The target is the bacterial UPF0235 protein DDW17_04230.

Target sequence: MVKIALKVITNAKKREIKMEGSSLKIKLISSPGEGKANQELVNFLSSMFGVKKSEIKIIRGEKERKKLLSLPLDEEVFRRIIEKIQRLQ

Starting minibinder: MAEKHIEKLYKIAEKNDEGPHKKFRGVGLEMLDDYEEGIFSEEDLQQLFSIRQELIDEANERDENQ

Co-folded model of the target and the binder:
């Protein structure tokens, strides 16, 4: 299990994920309504990393732009996936 | 070309057994590896990811309805 600090940016023209140092920067299309953005965030991560939505947990910052999340992945697997994904964007 | 990956994706979806997300993740890594080796185009890769995303969404939807 890996814990990831991330920053969410809403009202983007397209979804995007980028590693910036030790945290993720994630752009979502949804407006800032907290329920919709969080739902889109979890859906996006589930699809990107191939993990069940129910196993993605918002540990901290549920109502804030800066969040701490838990993913059911080893840190090595997480880093391998994000490194490959960034090359495609 | 990309047909091998498409077959794997639909085979995972058809089984509808325990743990399809891990299998979808594995195929996703294989798709990225093959793309980096030049086996198929960027357009093919985007199509493959779109199909995989749809199937993952369907698996999540089934989980939510249980």
């Amino acid at each position: 299990m890996v814990k990831i600090a991330l920053k969410v940016i809403t009202n983007a023209k397209k979804r995007e994920i980028k590693m910036e140092g030790s945290s993720l920067k994630i752009k979502l299309i949804s407006s800032p309504g907290e329920g919709k953005a969080n739902q889109e965030l979890v859906n996006f991560l589930s699809s990107m990393f191939g993990v069940k939505k129910s196993e993605i947990k918002i540990i901290r910052g549920e109502k804030e732009r800066k969040k701490l999340l838990s993913l059911p992945l080893d840190e090595e697997v997480f880093r391998r996936i994000i490194e490959k994904i960034q090359r495609l964007q | 070309m990309a047909e091998k990956h498409i077959e794997k994706l639909y085979k995972i979806a058809e089984k509808n057994d325990e743990g399809p997300h891990k299998k979808f993740r594995g195929v996703g890594l294989e798709m990225l590896d093959d793309y980096e080796e030049g086996i198929f185009s960027e357009e093919d890769l985007q199509q493959l990811f779109s199909i995989r995303q749809e199937l993952i969404d369907e698996a999540n939807e089934r989980d939510e309805n249980q």

All structures were model-generated, and all binding effects were predicted from them rather than measured.

The first candidate changed K to N at position 22, L to E at 29 and I to L at 56. Binder K22 had grazed target G50, L29 had brushed target R80, I81 and K84, and I56 had rested against target S47. It was a poorer predicted binder and was dropped. The model could not place it reliably, leaving the cause unclear.

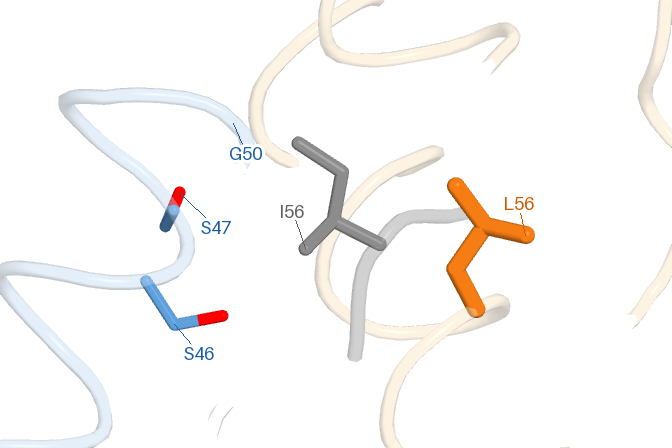
I to L at 56, overlaid on the parent's pose near target S46, S47 and G50, with the old side chain gray, the new orange and the target blue. In every panel, a dashed line is a polar contact in that particular model; only those that persist from model to model count as bonds in the text.

Next came Y to N at position 35, E to D at 36 and R to I at 52. Y35 had leaned on target L88, E36 had formed salt bridges with target K84 and R87, and R52 had hydrogen-bonded to the target's S47 backbone. Predicted affinity decreased. No dependable pose emerged, but shorter side chains may have fallen short of these partners.

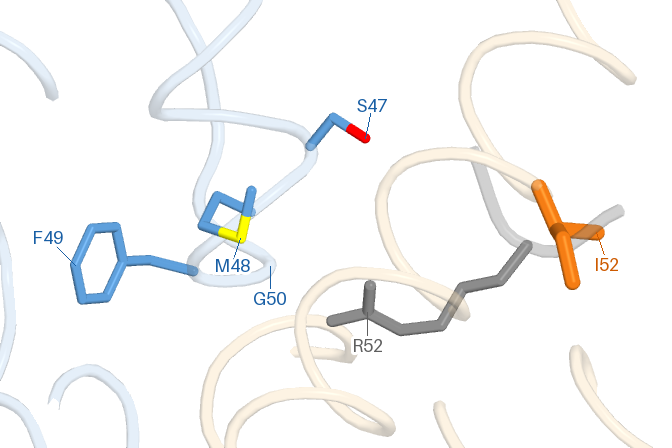
R to I at 52, overlaid on the parent's pose beside target S47 to G50.

The third candidate changed P to T at position 20 in helix 2 and D to L at 57 in helix 3, where neither residue had steadily touched the target. It came out far ahead in the prediction and became the parent sequence. T20 made no steady contact, while L57 settled against target N43. Binder E18, R25 and D63 gained polar bonds to target K52, the F49 backbone and S54, respectively. Leucine probably covered the target helix better than a charged group, though replacing proline may also have steadied helix 2.

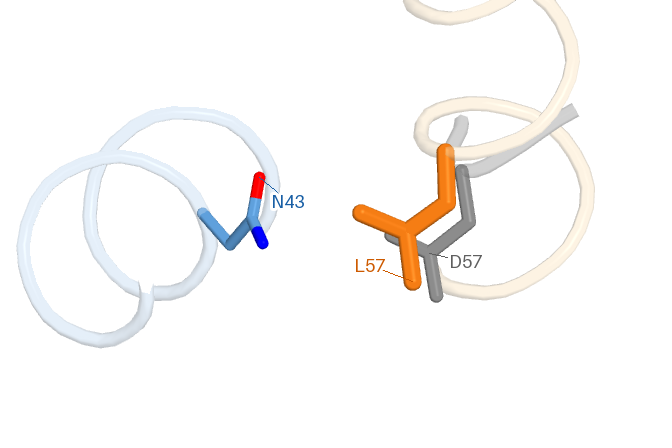
D to L at 57, with target N43.

R to N at position 25 was paired with D to T at 63. R25 had hydrogen-bonded to the backbone of target F49 and G50 while lying against L73 and I81, and D63 had bonded to target S54. The pair was predicted to be very damaging. N25 kept only the F49 bond, T63 disengaged, and binder R52 lost its bond to target S47. Asparagine was probably too short to span arginine's polar and nonpolar partners.

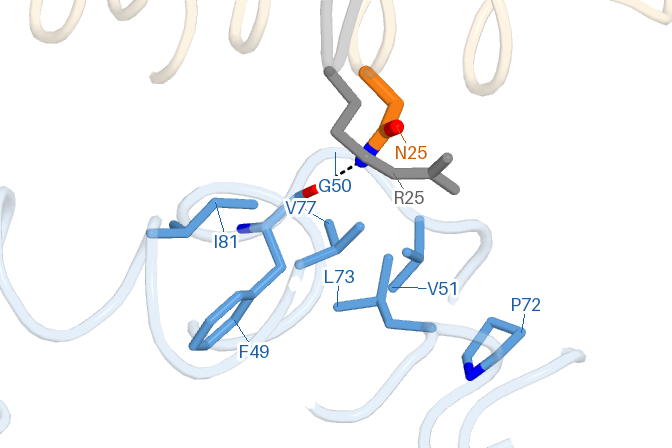
R to N at 25, with target F49, G50, L73 and I81.

The fifth candidate changed L to V at position 32, which had touched target K84 and L88, and E to K at 42, which had skimmed L88. Predicted affinity increased, and this became the parent sequence. V32 kept the same partners, K42 hydrogen-bonded to the target's L88 backbone, and binder F49 joined in against L88, although binder E36 lost its bridge to target K84. A closer fit around the target's last helix may explain the gain.

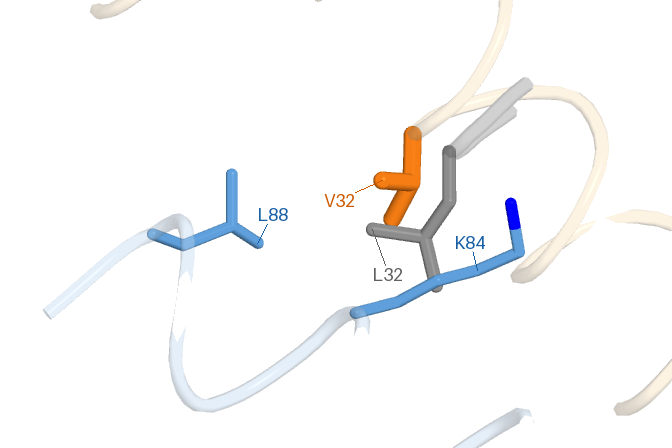
L to V at 32, with target K84 and L88.

Then came L to M at position 9, F to I at 40 and Q to E at 53. Of these, only Q53 had steadily touched the target, at S47. The candidate was a better predicted binder, and all three changes entered the parent sequence. E53 still lay against S47, and M9 and I40 stayed out of the interface, so the contacts did not explain the improvement.

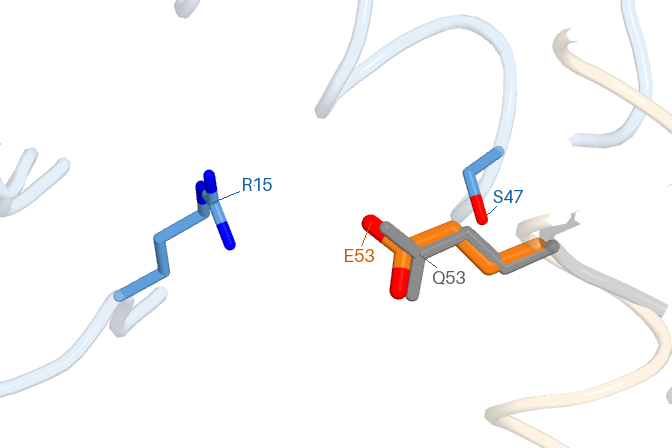
Q to E at 53, with target R15 and S47.

The seventh candidate changed H to K at position 21, N to S at 60 and D to W at 63. H21 had rested on target loop residues V51 and K52, N60 had hydrogen-bonded to target S46 and the K53 backbone, and D63 to target S54. By the model, it was much less likely to bind. Its placement was uncertain. Lysine may have been repelled by this lysine-rich stretch, and serine may have lacked asparagine's reach.

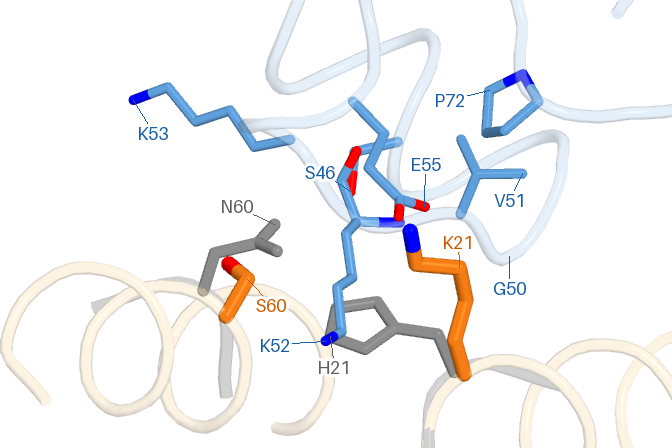
H to K at 21 and N to S at 60, overlaid on the parent's pose near target S46 and G50 to K53.

R to E at position 25 came with Y to G at 35 and E to I at 64. R25 had held the target's F49 and G50 backbone, Y35 had covered target L88, and E64 had paired with target K53. The candidate fell far behind in the prediction. No pose was trustworthy, but glutamate cannot donate hydrogen bonds to backbone carbonyls, and glycine offers no side chain for packing.

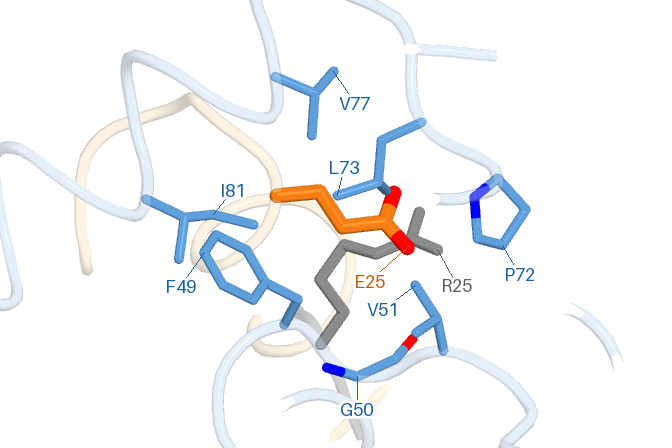
R to E at 25, overlaid on the parent's pose near target F49, G50, L73 and I81.

The ninth candidate changed K to Y at position 42, by then only grazing target L88, and E to A at 64, the salt-bridge partner of target K53. Predicted affinity was about the same, and the parent sequence stayed. Neither new residue made steady contact, suggesting that these peripheral interactions were dispensable.

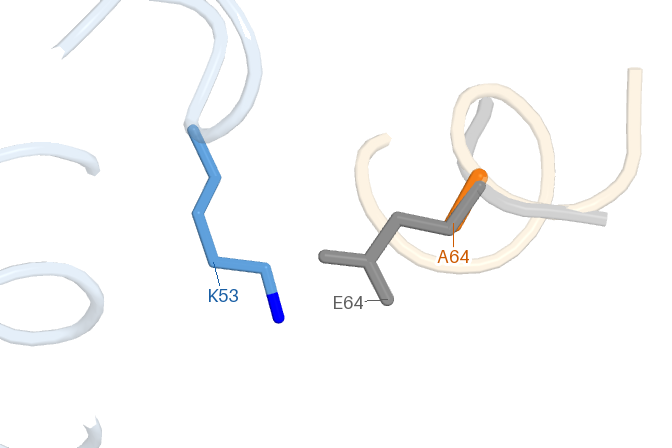
E to A at 64, with target K53.

E to Q at position 36 accompanied R to A at 52. E36 had bridged to target R87, and R52 had bonded to the target's S47 backbone. This was a poorer predicted binder. Q36 merely brushed target K84 and R87, and A52 lost contact. The missing charge pair, the missing hydrogen bond or both could have been responsible.

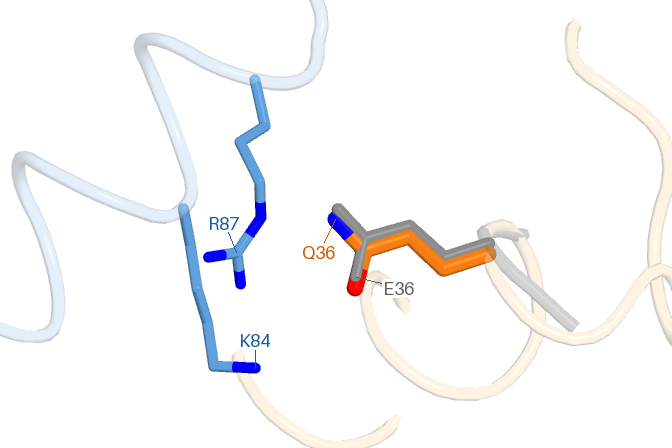
E to Q at 36, with target K84 and R87.

The eleventh candidate changed F to M at position 49, against target L88, and D to P at 63, bonded to target S54. The pair was predicted to be tolerated, without displacing the parent sequence. Both contacts vanished, but the binder's N65 backbone took over at S54, and binder E61 replaced E64 at target K53. The binder's tail seemed able to substitute one partner for another.

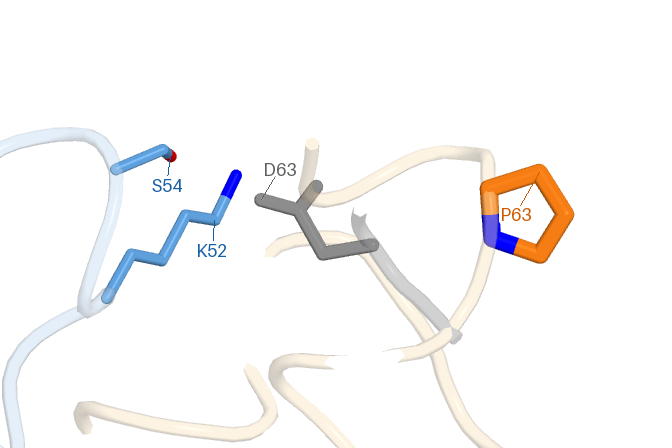
D to P at 63, with target K52 and S54.

Next were R to H at position 52, the donor to the target's S47 backbone, and E to K at 64, the partner of target K53. The candidate came out behind in the prediction. H52 hardly reached S47, and K64 made no steady contact. Because alanine at 64 had been tolerated, the lost arginine bond was the likelier cause, though lysine may also have repelled K53.

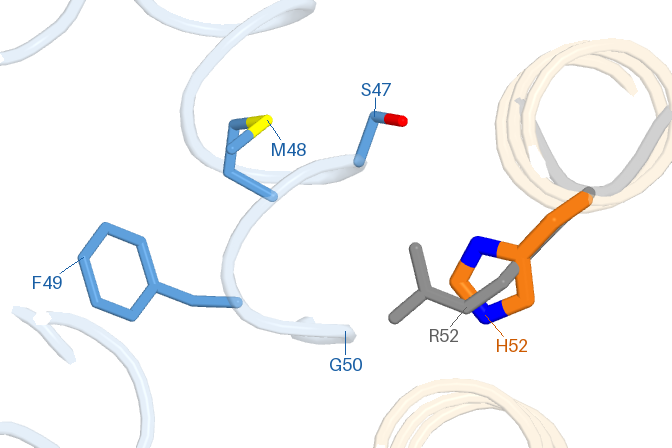
R to H at 52, with target S47 to G50.

The thirteenth candidate changed H to Y at position 21, R to N at 52 and D to E at 63. The old residues had met target V51 and K52, the S47 backbone, and S54, respectively. Predicted affinity decreased sharply. Y21 added target G50 and E63 shifted to target K52, but N52 disengaged and binder R25 lost its bond to target F49 and its contact with I81. The added packing apparently could not replace the backbone bonds.

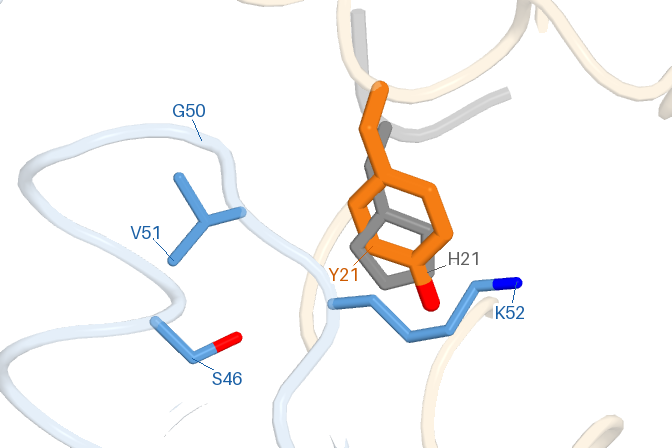
H to Y at 21, with target S46 and G50 to K52.

R to K at position 25 was combined with L to H at 29. R25 had spanned target F49, G50, L73 and I81, while L29 had come to lie along target K84. The model rated binding far less likely and found no convincing pose. Positive charge alone may not have replaced arginine's broad hydrogen-bonding group, although histidine could share the blame.

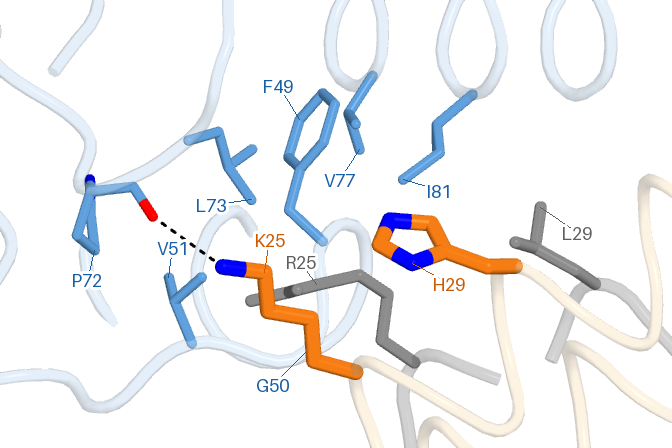
R to K at 25 and L to H at 29, with target F49, G50, L73 and I81.

The fifteenth candidate placed S instead of R at position 25, which had bonded to the target's F49 and G50 backbone, and S instead of D at 33, which had bridged to target K84. It was a much poorer predicted binder. Both serines only skimmed the target, and binder V32 and Y35 lost target L88. Helix 2 had probably loosened its grip.

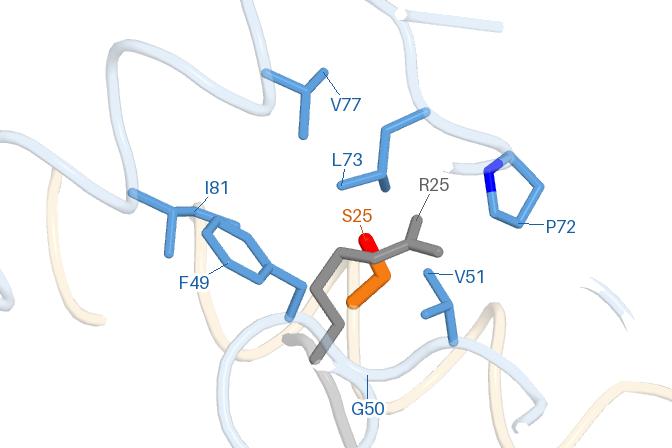
R to S at 25, with target F49, G50, L73, V77 and I81.

R to G at position 52 and D to G at 63 followed, at residues that had hydrogen-bonded to target S47 and S54. These changes were predicted to be severely damaging. The pose was unresolved. Besides removing those side chains, glycine may have destabilized helix 3.

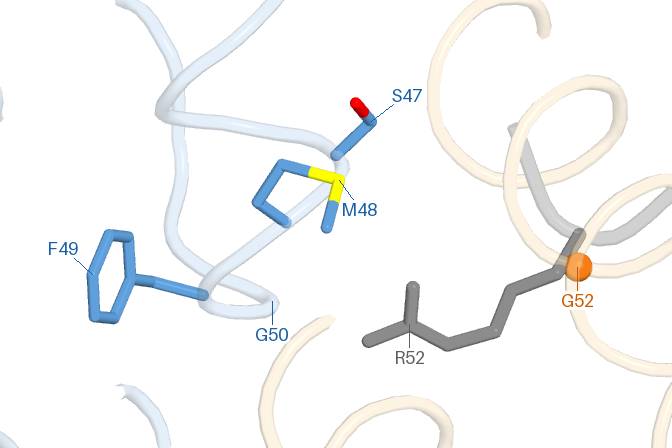
R to G at 52, with target S47 to G50.

The seventeenth candidate changed H to Y at position 21, V to L at 32 and K to E at 42. H21 had touched target V51 and K52, V32 target K84 and L88, and K42 just the edge of L88. It came out behind in the prediction. Y21 and L32 kept their partners, E42 made no steady contact, and binder L57 and D63 lost target N43 and S54. Undoing the fifth candidate's changes plausibly contributed, but tyrosine's effect could not be separated.

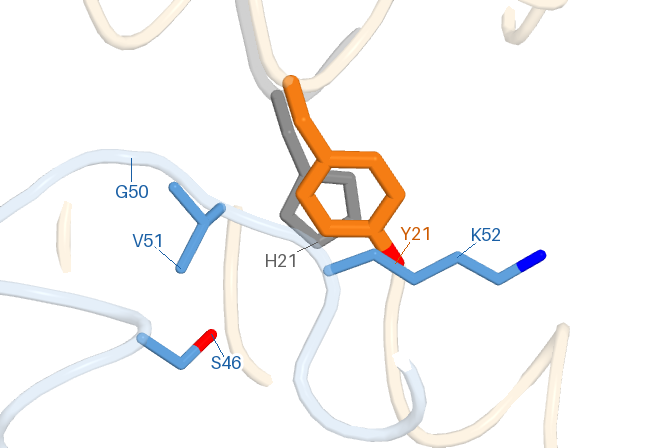
H to Y at 21, with target S46 and G50 to K52.

E to K at position 36, the partner of target R87, came with F to H at 49, which had rested on target L88. Predicted affinity dropped steeply. K36 scarcely met R87, H49 disengaged, and binder E53 lost target S47. Since methionine at 49 had been tolerated, charge repulsion at 36 was a reasonable suspect, though polar histidine may also have hurt.

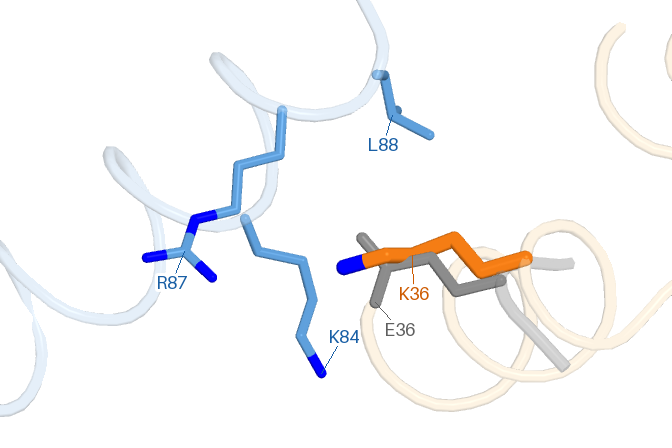
E to K at 36, with target K84, R87 and L88.

The nineteenth candidate changed R to D at position 25 and R to Y at 52, which had bonded to the target backbone at F49 and G50 and at S47, respectively. By the model, it was far less likely to bind. It could not be placed with confidence, probably because neither replacement reproduced arginine's bonds.

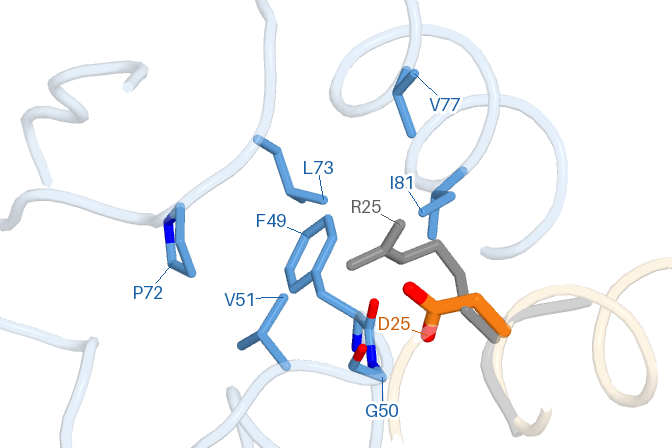
R to D at 25, overlaid on the parent's pose near target F49, G50, L73 and I81.

The best design was the sixth candidate, a far better predicted binder than the start. It carried M9, T20, V32, I40, K42, E53 and L57.

Final sequence: MAEKHIEKMYKIAEKNDEGTHKKFRGVGLEMVDDYEEGIISKEDLQQLFSIREELILEANERDENQ

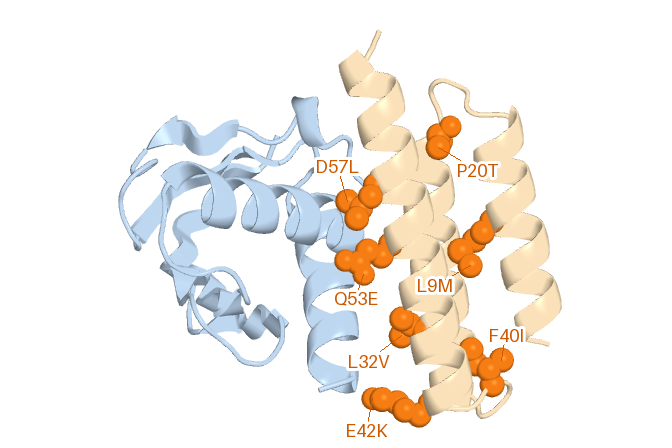
The final complex, with the target pale blue, the binder pale orange and the changed side chains as orange spheres.

For this target, the predictions favored arginines at binder positions 25 and 52, bonding to the backbone around target S47 to G50, with R25 also lying against target L73 and I81. Every candidate replacing either fell behind, although each carried other changes too. Along the target's last helix, the predictions favored acidic D33 and E36 opposite target K84 and R87, and nonpolar surfaces from binder L29, V32, Y35 and L45 against target K84 or L88. Binder L57 against target N43 accompanied the largest predicted gain, while binder H21 and N60 held the region around target V51 to K53. Binder positions 42, 49, 63 and 64 accepted some substitutions. The models argued against replacing either arginine, against positive charge facing the target's basic residues, and against glycine at contact positions in the helices.